# A helical minibinder on the strand face of a cohesin domain

The surface that this binder covers is a face of β-strands, bordered by loops, on a cohesin domain-containing protein from Bacteroidota. Hydrophobic side chains share this face with polar and charged ones, and the 66-residue minibinder meets it with two helices and their connecting loop. All structures and binding outcomes described here are computed predictions, and none comes from a laboratory measurement.

Target sequence: MKASKRSYAPGETVEIRVSGRGLKSVNALSFALPYDPQQLEYVGIEAPGLGQMRNFTADRLHTNGVKALYPTFVNVGEQATAEGDGELLVIRFRTRKAYVYDLQPADGLLVDKRMNQAAF

Starting binder sequence: MKMSKEDRQRFRAFEKIAKRQLKQLKKEQAALKGSPESKENLRQLKEQMREISNEFVEYIEEKQQQ

A model of the two together, with the target as the first chain:
């Protein structure tokens, strides 16, 4: 994951770009992205590099005031998906206060069309 | 209903990511002693899983009618 910059003022947009390498046609992709909702507001997710995969991304509130985004993409049809190297998706947050980038993905799983799995 | 090999593989890929999220949310619910937020997260995930499964069924039914 690559953020647009390291430090932000209140009210700025944090763009987080996720790239893949050596992909063999993705059938499913998901991960968790925990964040502090007092620091960041989730704006949206775009996945131009995942073709026409269906987007089931969820933004969930957890106990103790923590939230986590679950980027989730599933290939329901026979359409082409990501292969090779490239940018897969972009996640956007807006800062509520001064913020230093600290996001870490967790529990990632990618499944390709040959059912090879990659945890990340 | 007849599913191609590729249809089964795509559905299994969905099942793998759904089971991973389910396992994570179940661990969180246990750690938080069934908090309202953790219960709602599990309910929402289960509903999402049903919705996606229905989309697979609809896709396969549409394909068979062409």
């Amino acid at each position: 994951m690559k953020a647009s910059k390291r430090s932000y003022a209140p009210g700025e947009t944090v763009e987080i770009r996720v790239s893949g390498r050596g992909l063999k046609s993705v059938n499913a992709l998901s991960f968790a992205l925990p964040y502090d909702p007092q620091q960041l507001e989730y704006v949206g997710i775009e996945a131009p590099g995942l073709g026409q995969m269906r987007n089931f991304t969820a933004d969930r509130l957890h106990t103790n005031g923590v939230k986590a985004l679950y980027p989730t993409f599933v290939n329901v049809g026979e359409q082409a998906t990501a292969e090779g190297d490239g940018e897969l998706l972009v996640i956007r947050f807006r800062t509520r206060k001064a913020y230093v980038y600290d996001l870490q993905p967790a529990d990632g799983l990618l499944v390709d069309k040959r059912m090879n799995q990659a945890a990340f | 209903m007849k599913m191609s090999k590729e249809d089964r593989q795509r559905f299994r890929a969905f099942e793998k990511i759904a089971k991973r999220q389910l396992k994570q949310l179940k661990k969180e619910q246990a750690a938080l002693k069934g908090s309202p937020e953790s219960k709602e997260n599990l309910r929402q995930l289960k509903e999402q899983m049903r919705e996606i499964s229905n989309e697979f069924v609809e896709y396969i039914e549409e394909k068979q009618q062409q």

Each variant is made from, and compared with, the working design, meaning the best design up to that point. Target residues are labelled as such; all other residues belong to the binder.

## 1. I17V/L32N

What happens to predicted binding with I17V/L32N is that it goes up. In the first helix, V17 keeps the contacts of isoleucine with target A28, S30 and L109, so the smaller side chain appears sufficient for this patch. In the loop, N32 lies against target T63 as leucine did, and may better suit that polar neighbour. The contacts change too little to credit either mutation, and both enter the working design.

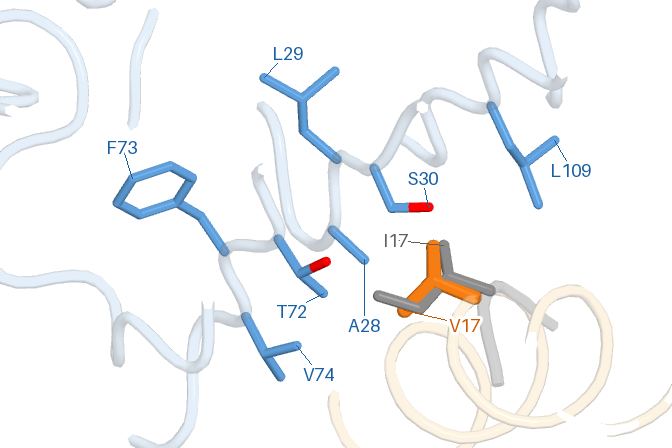
I17V near target A28, S30 and L109, with the old side chain in gray, the new one in orange and target residues in blue. Here and below, any dashes link polar atoms that lie close in one sampled model; only those that persist from model to model count as bonds in the text.

## 2. A13M/E51V/K63S

With A13M/E51V/K63S, the binder is expected to bind far less tightly. A13 rests on target N27 and V111; methionine also reaches target K113 and M115, but R10 loses target N75 and V17 loses target A28, suggesting that the added bulk displaces the helix. In the second helix, S63 gives up a salt bridge to target E78, and V51 loses a marginal contact with target R54. The variant is discarded.

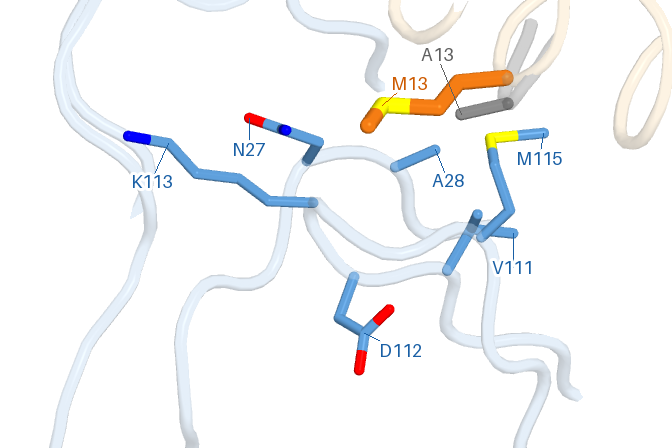
A13M with target N27, V111, K113 and M115.

## 3. V17N/L25Q/F56V

V17N/L25Q/F56V on this target is a probable large impairment, and is dropped. The binder can no longer be placed reliably, so only the old contacts are informative: V17 with target A28, S30 and L109, L25 with target R60, and binder F56 with target V74 and V76. Removing so much hydrophobic surface from both helices plausibly undermines the interface or the fold.

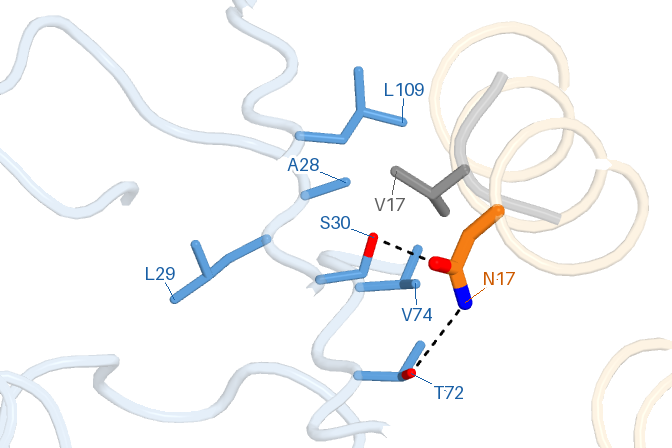
V17N with target A28, S30 and L109.

## 4. Q21P/E37L

With Q21P/E37L, modelled binding goes down. Q21 hydrogen-bonds to target R60 and T72 and touches target Y70, whereas proline makes no lasting contact and, lacking a backbone NH, probably strains the first helix. In the second helix, L37 keeps target L61 and T63 but loses target H62. Neither mutation is retained.

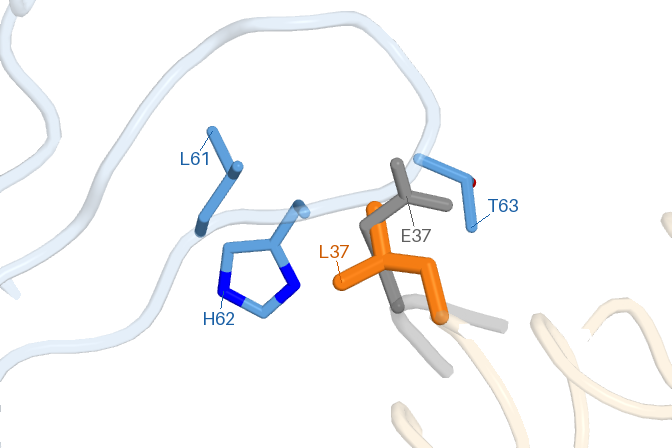
E37L with target L61, H62 and T63.

## 5. E37P/I52V/E55L

With E37P/I52V/E55L, the binder is expected to bind about as tightly as before. P37 loses target L61 and H62 but keeps target T63, and V52 preserves the contact with target F56. L55 trades a salt bridge to target R54 for nonpolar contact with target R54 and F56. New hydrogen bonds, from E28 to target T63 and from Q44 to target R60, may offset the losses. The working design is unchanged.

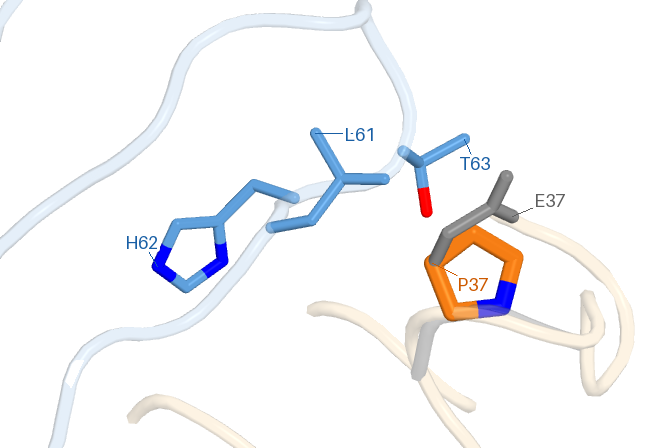
E37P with target L61, H62 and T63.

## 6. Q9L/A18S

Q9L/A18S on this target is a probable improvement. In the first helix, Q9 rests on target M115, while leucine only grazes target N27, K113 and M115. S18 brushes target F56, where alanine had no regular partner, and binder F56 loses target V74. These contacts do not explain the gain. Both mutations are carried forward.

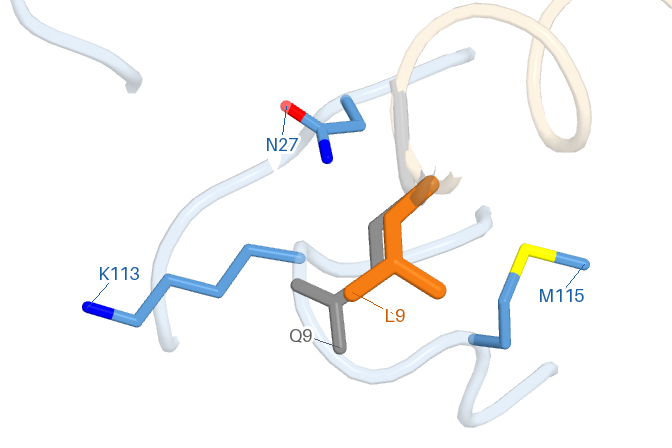
Q9L with target N27, K113 and M115.

## 7. R12S/S38A/E55Y

The effect of R12S/S38A/E55Y is that computed binding goes down. Position 12 still meets target M115, and position 38 remains at the fringe of target T63. Y55 stays against target R54 but cannot form the salt bridge, and I52 loses its contact with that arginine. This region may account for the decline, although no mutation is isolated. The variant is set aside.

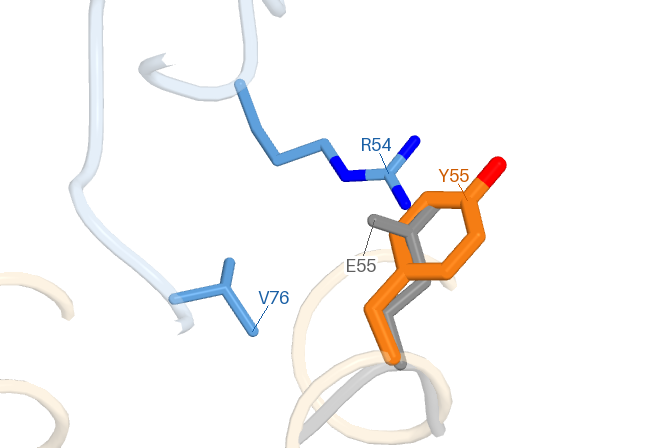
E55Y with target R54 and V76.

## 8. V17I/E55Y

With V17I/E55Y, the binder is expected to bind less tightly, and the working design stands. Like valine, I17 meets target A28, S30 and L109, while Y55 exchanges the salt bridge for packing against target R54 and F56. I52 again loses target R54, and F14 and Q21 lose target F56 and Y70, respectively. E55Y is the shared suspect in variants 7 and 8. Since uncharged leucine is tolerated in variant 5, the bulk of the ring may matter more than the missing charge.

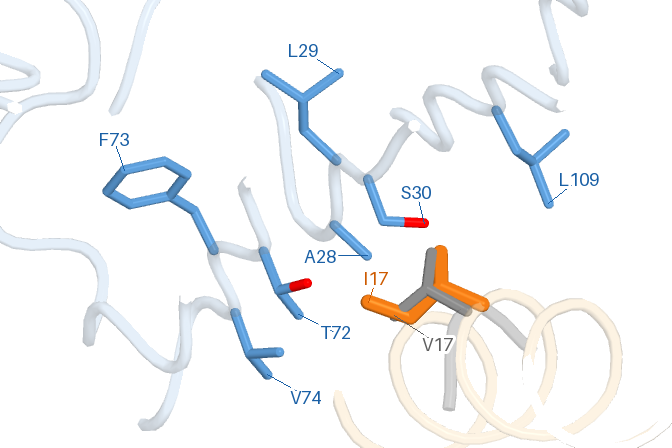
V17I with target A28, S30 and L109.

## 9. R12Q/S35N/I52V

R12Q/S35N/I52V amounts to a probable improvement. Q12 keeps target M115, and V52 keeps target R54 and F56. In the loop, N35 touches target T63 without the hydrogen bond that serine made, while N32 gains a hydrogen bond to that threonine and E28 settles against it. This rearrangement may outweigh the loss of contact between E37 and target H62 and T63. All three mutations join the working design, their separate contributions unresolved.

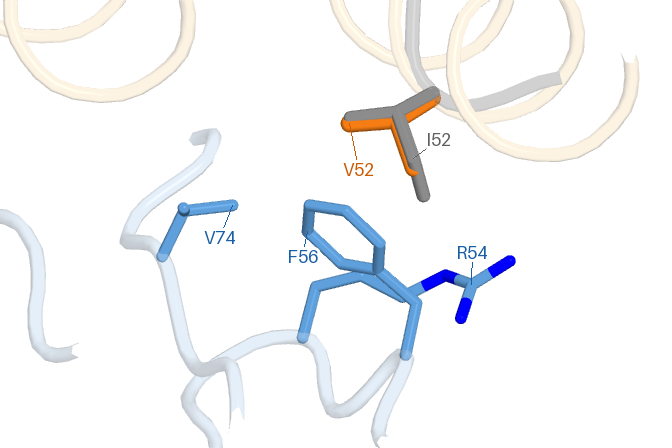
I52V with target R54, F56 and V74.

## 10. L25W/E28Y/K63R

What happens to predicted binding with L25W/E28Y/K63R is that it falls sharply. Y28 still lies against target H62 and T63 but lacks the hydrogen bonds that glutamate makes to both, and the bond from N32 to target T63 also disappears. W25 loses the contact of leucine with target R60. R63 preserves the salt bridge to target E78, so the first-helix mutations are the likelier causes. None is kept.

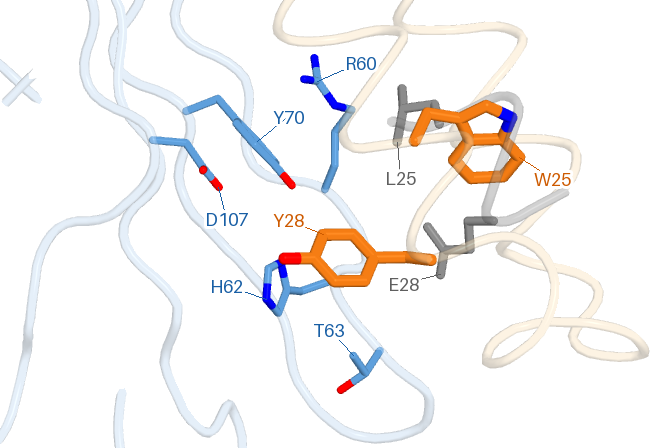
E28Y and L25W with target R60, H62 and T63.

## 11. E28N/E51Q

With E28N/E51Q, weaker binding is expected. The shorter, neutral N28 still hydrogen-bonds to target H62 but no longer reaches target T63, to which N32 also loses its bond. Position 51 remains peripheral to target R54. The reach and charge of E28 therefore seem the more relevant loss, and the variant is discarded.

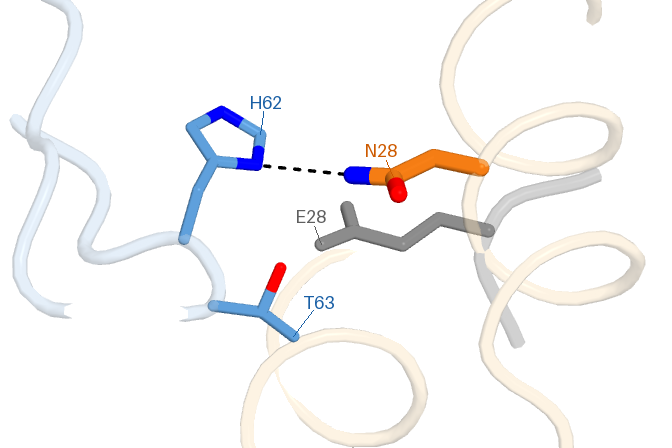
E28N with target H62 and T63.

## 12. R20K/Q24I

R20K/Q24I on this target is probably a wash. In the first helix, K20 keeps target L109 and adds target D107, while I24 rests on target D107, which glutamine only skims. S18 loses target F56. The added contacts bring no net predicted benefit, and the working design is unchanged.

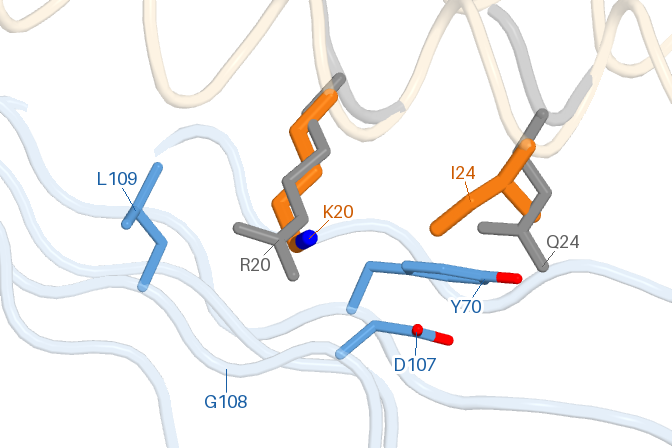
R20K and Q24I with target Y70, D107 and L109.

## 13. L45A/Q48E

With L45A/Q48E, modelled binding goes down. In the second helix, Q48 lies against target F56 and hydrogen-bonds to its backbone; glutamate instead forms a salt bridge with target R60. Q21 also loses its bond to target S30. Position 45 only grazes target R60 in either form, so any cost of alanine may be indirect. Neither mutation is adopted.

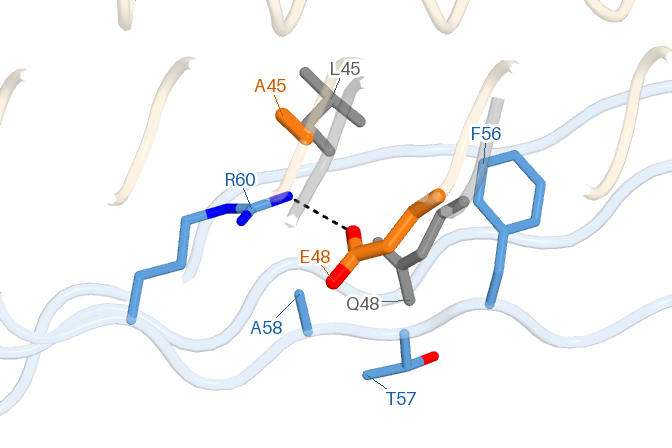
Q48E and L45A with target F56 and R60.

## 14. Q24I/L45A

With Q24I/L45A, the binder is expected to bind less tightly. I24 again meets target D107 and A45 remains marginal, while R10 loses its bond to the backbone of target V76. Because Q24I is tolerated in variant 12 and both variants containing L45A decline, L45 may help hold the helices together, although it is never changed alone. The variant is dropped.

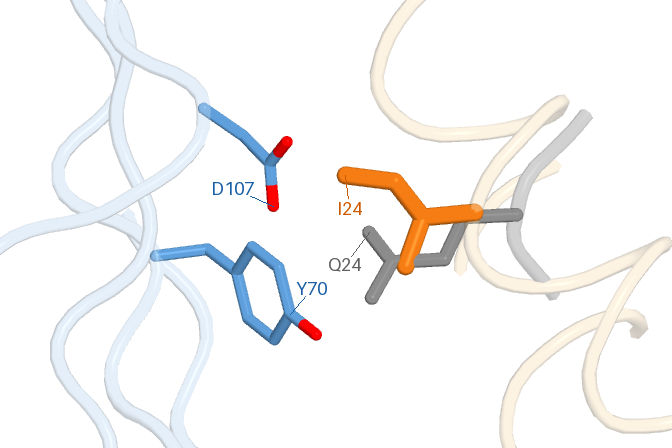
Q24I with target Y70 and D107.

## 15. K16D/E28P

K16D/E28P is a probable severe impairment, and is rejected. No dependable bound arrangement emerges. K16 normally lies along target L109 and Q117, which the short, acidic aspartate is unlikely to reproduce. Proline cannot supply the hydrogen bonds of E28 to target H62 and T63, and may distort the first helix.

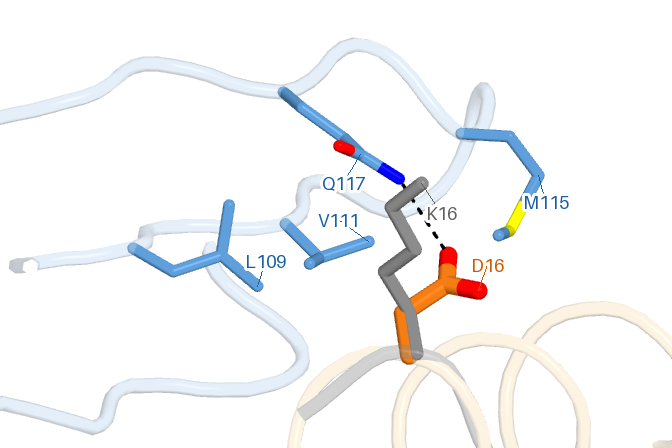
K16D with target L109, V111, M115 and Q117.

## 16. R10Q/Y59L

The effect of R10Q/Y59L is that computed binding drops steeply. R10 hydrogen-bonds to the backbone of target V76 and G77, whereas Q10 keeps only the latter bond. L59 touches both of these target residues but lacks the hydroxyl with which tyrosine bonds to target E78. Both helices thus lose polar links to the same target loop, a plausible cause of the decline. The working design stands.

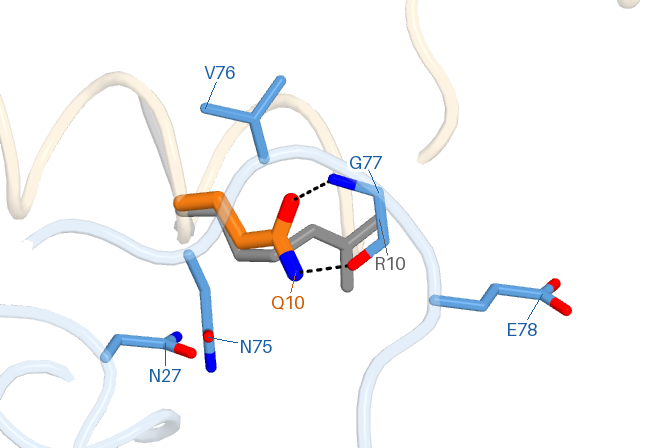
R10Q with target N75, V76, G77 and E78.

## 17. E28V/E51L

With E28V/E51L, much weaker binding is expected. V28 touches target H62 without hydrogen bonding and loses target T63, which also loses its bond from N32 and its contact with N35. L51 gives up only a faint contact with target R54. Disruption around target T63 is the likelier explanation, and neither mutation is kept.

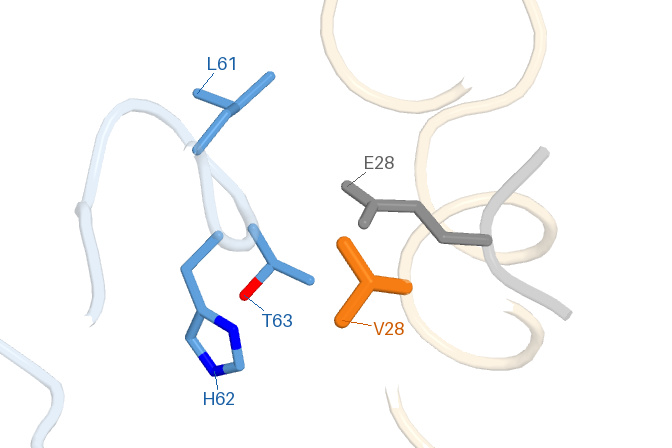
E28V with target L61, H62 and T63.

## What the target asks of a binder

The best design overall is variant 9, which carries Q9L/R12Q/I17V/A18S/L32N/S35N/I52V. It is predicted to bind far better than the starting design, and its interface is modelled with confidence.

Final binder sequence: MKMSKEDRLRFQAFEKVSKRQLKQLKKEQAANKGNPESKENLRQLKEQMREVSNEFVEYIEEKQQQ

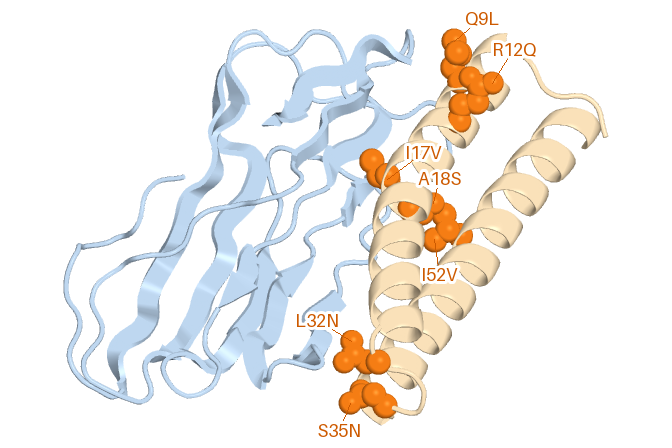
The final complex, with the target in pale blue, the binder in pale orange and side chains that differ from the start as orange spheres.

On the strand face, the predictions favor compact nonpolar side chains: A13 against target N27 and V111, and V17 against target A28 and S30. Further along, they favor Q21 to hydrogen-bond with target S30, R60 and T72, and L25 beside target R60. Binder F14, V52 and F56 together cover target F56, V74 and V76, while Q48 bonds to the target backbone and E55 pairs with target R54.

At the ends of the site, the predictions favor polar anchors. E28, supported by the loop residues N32 and N35, engages target H62 and T63, and every variant that replaces it fares worse. At the opposite end, R10 bonds to the backbone of target V76 and G77, while Y59 and a basic residue at position 63 hold target E78.

The predictions disfavor proline at positions 21 and 28, bulky replacements at 13, 25 and 55, truncation of L45, and the removal of several hydrophobic contacts at once. Since every variant combines mutations, these preferences remain inferences. The predicted gains come from modest substitutions that leave the polar anchors in place.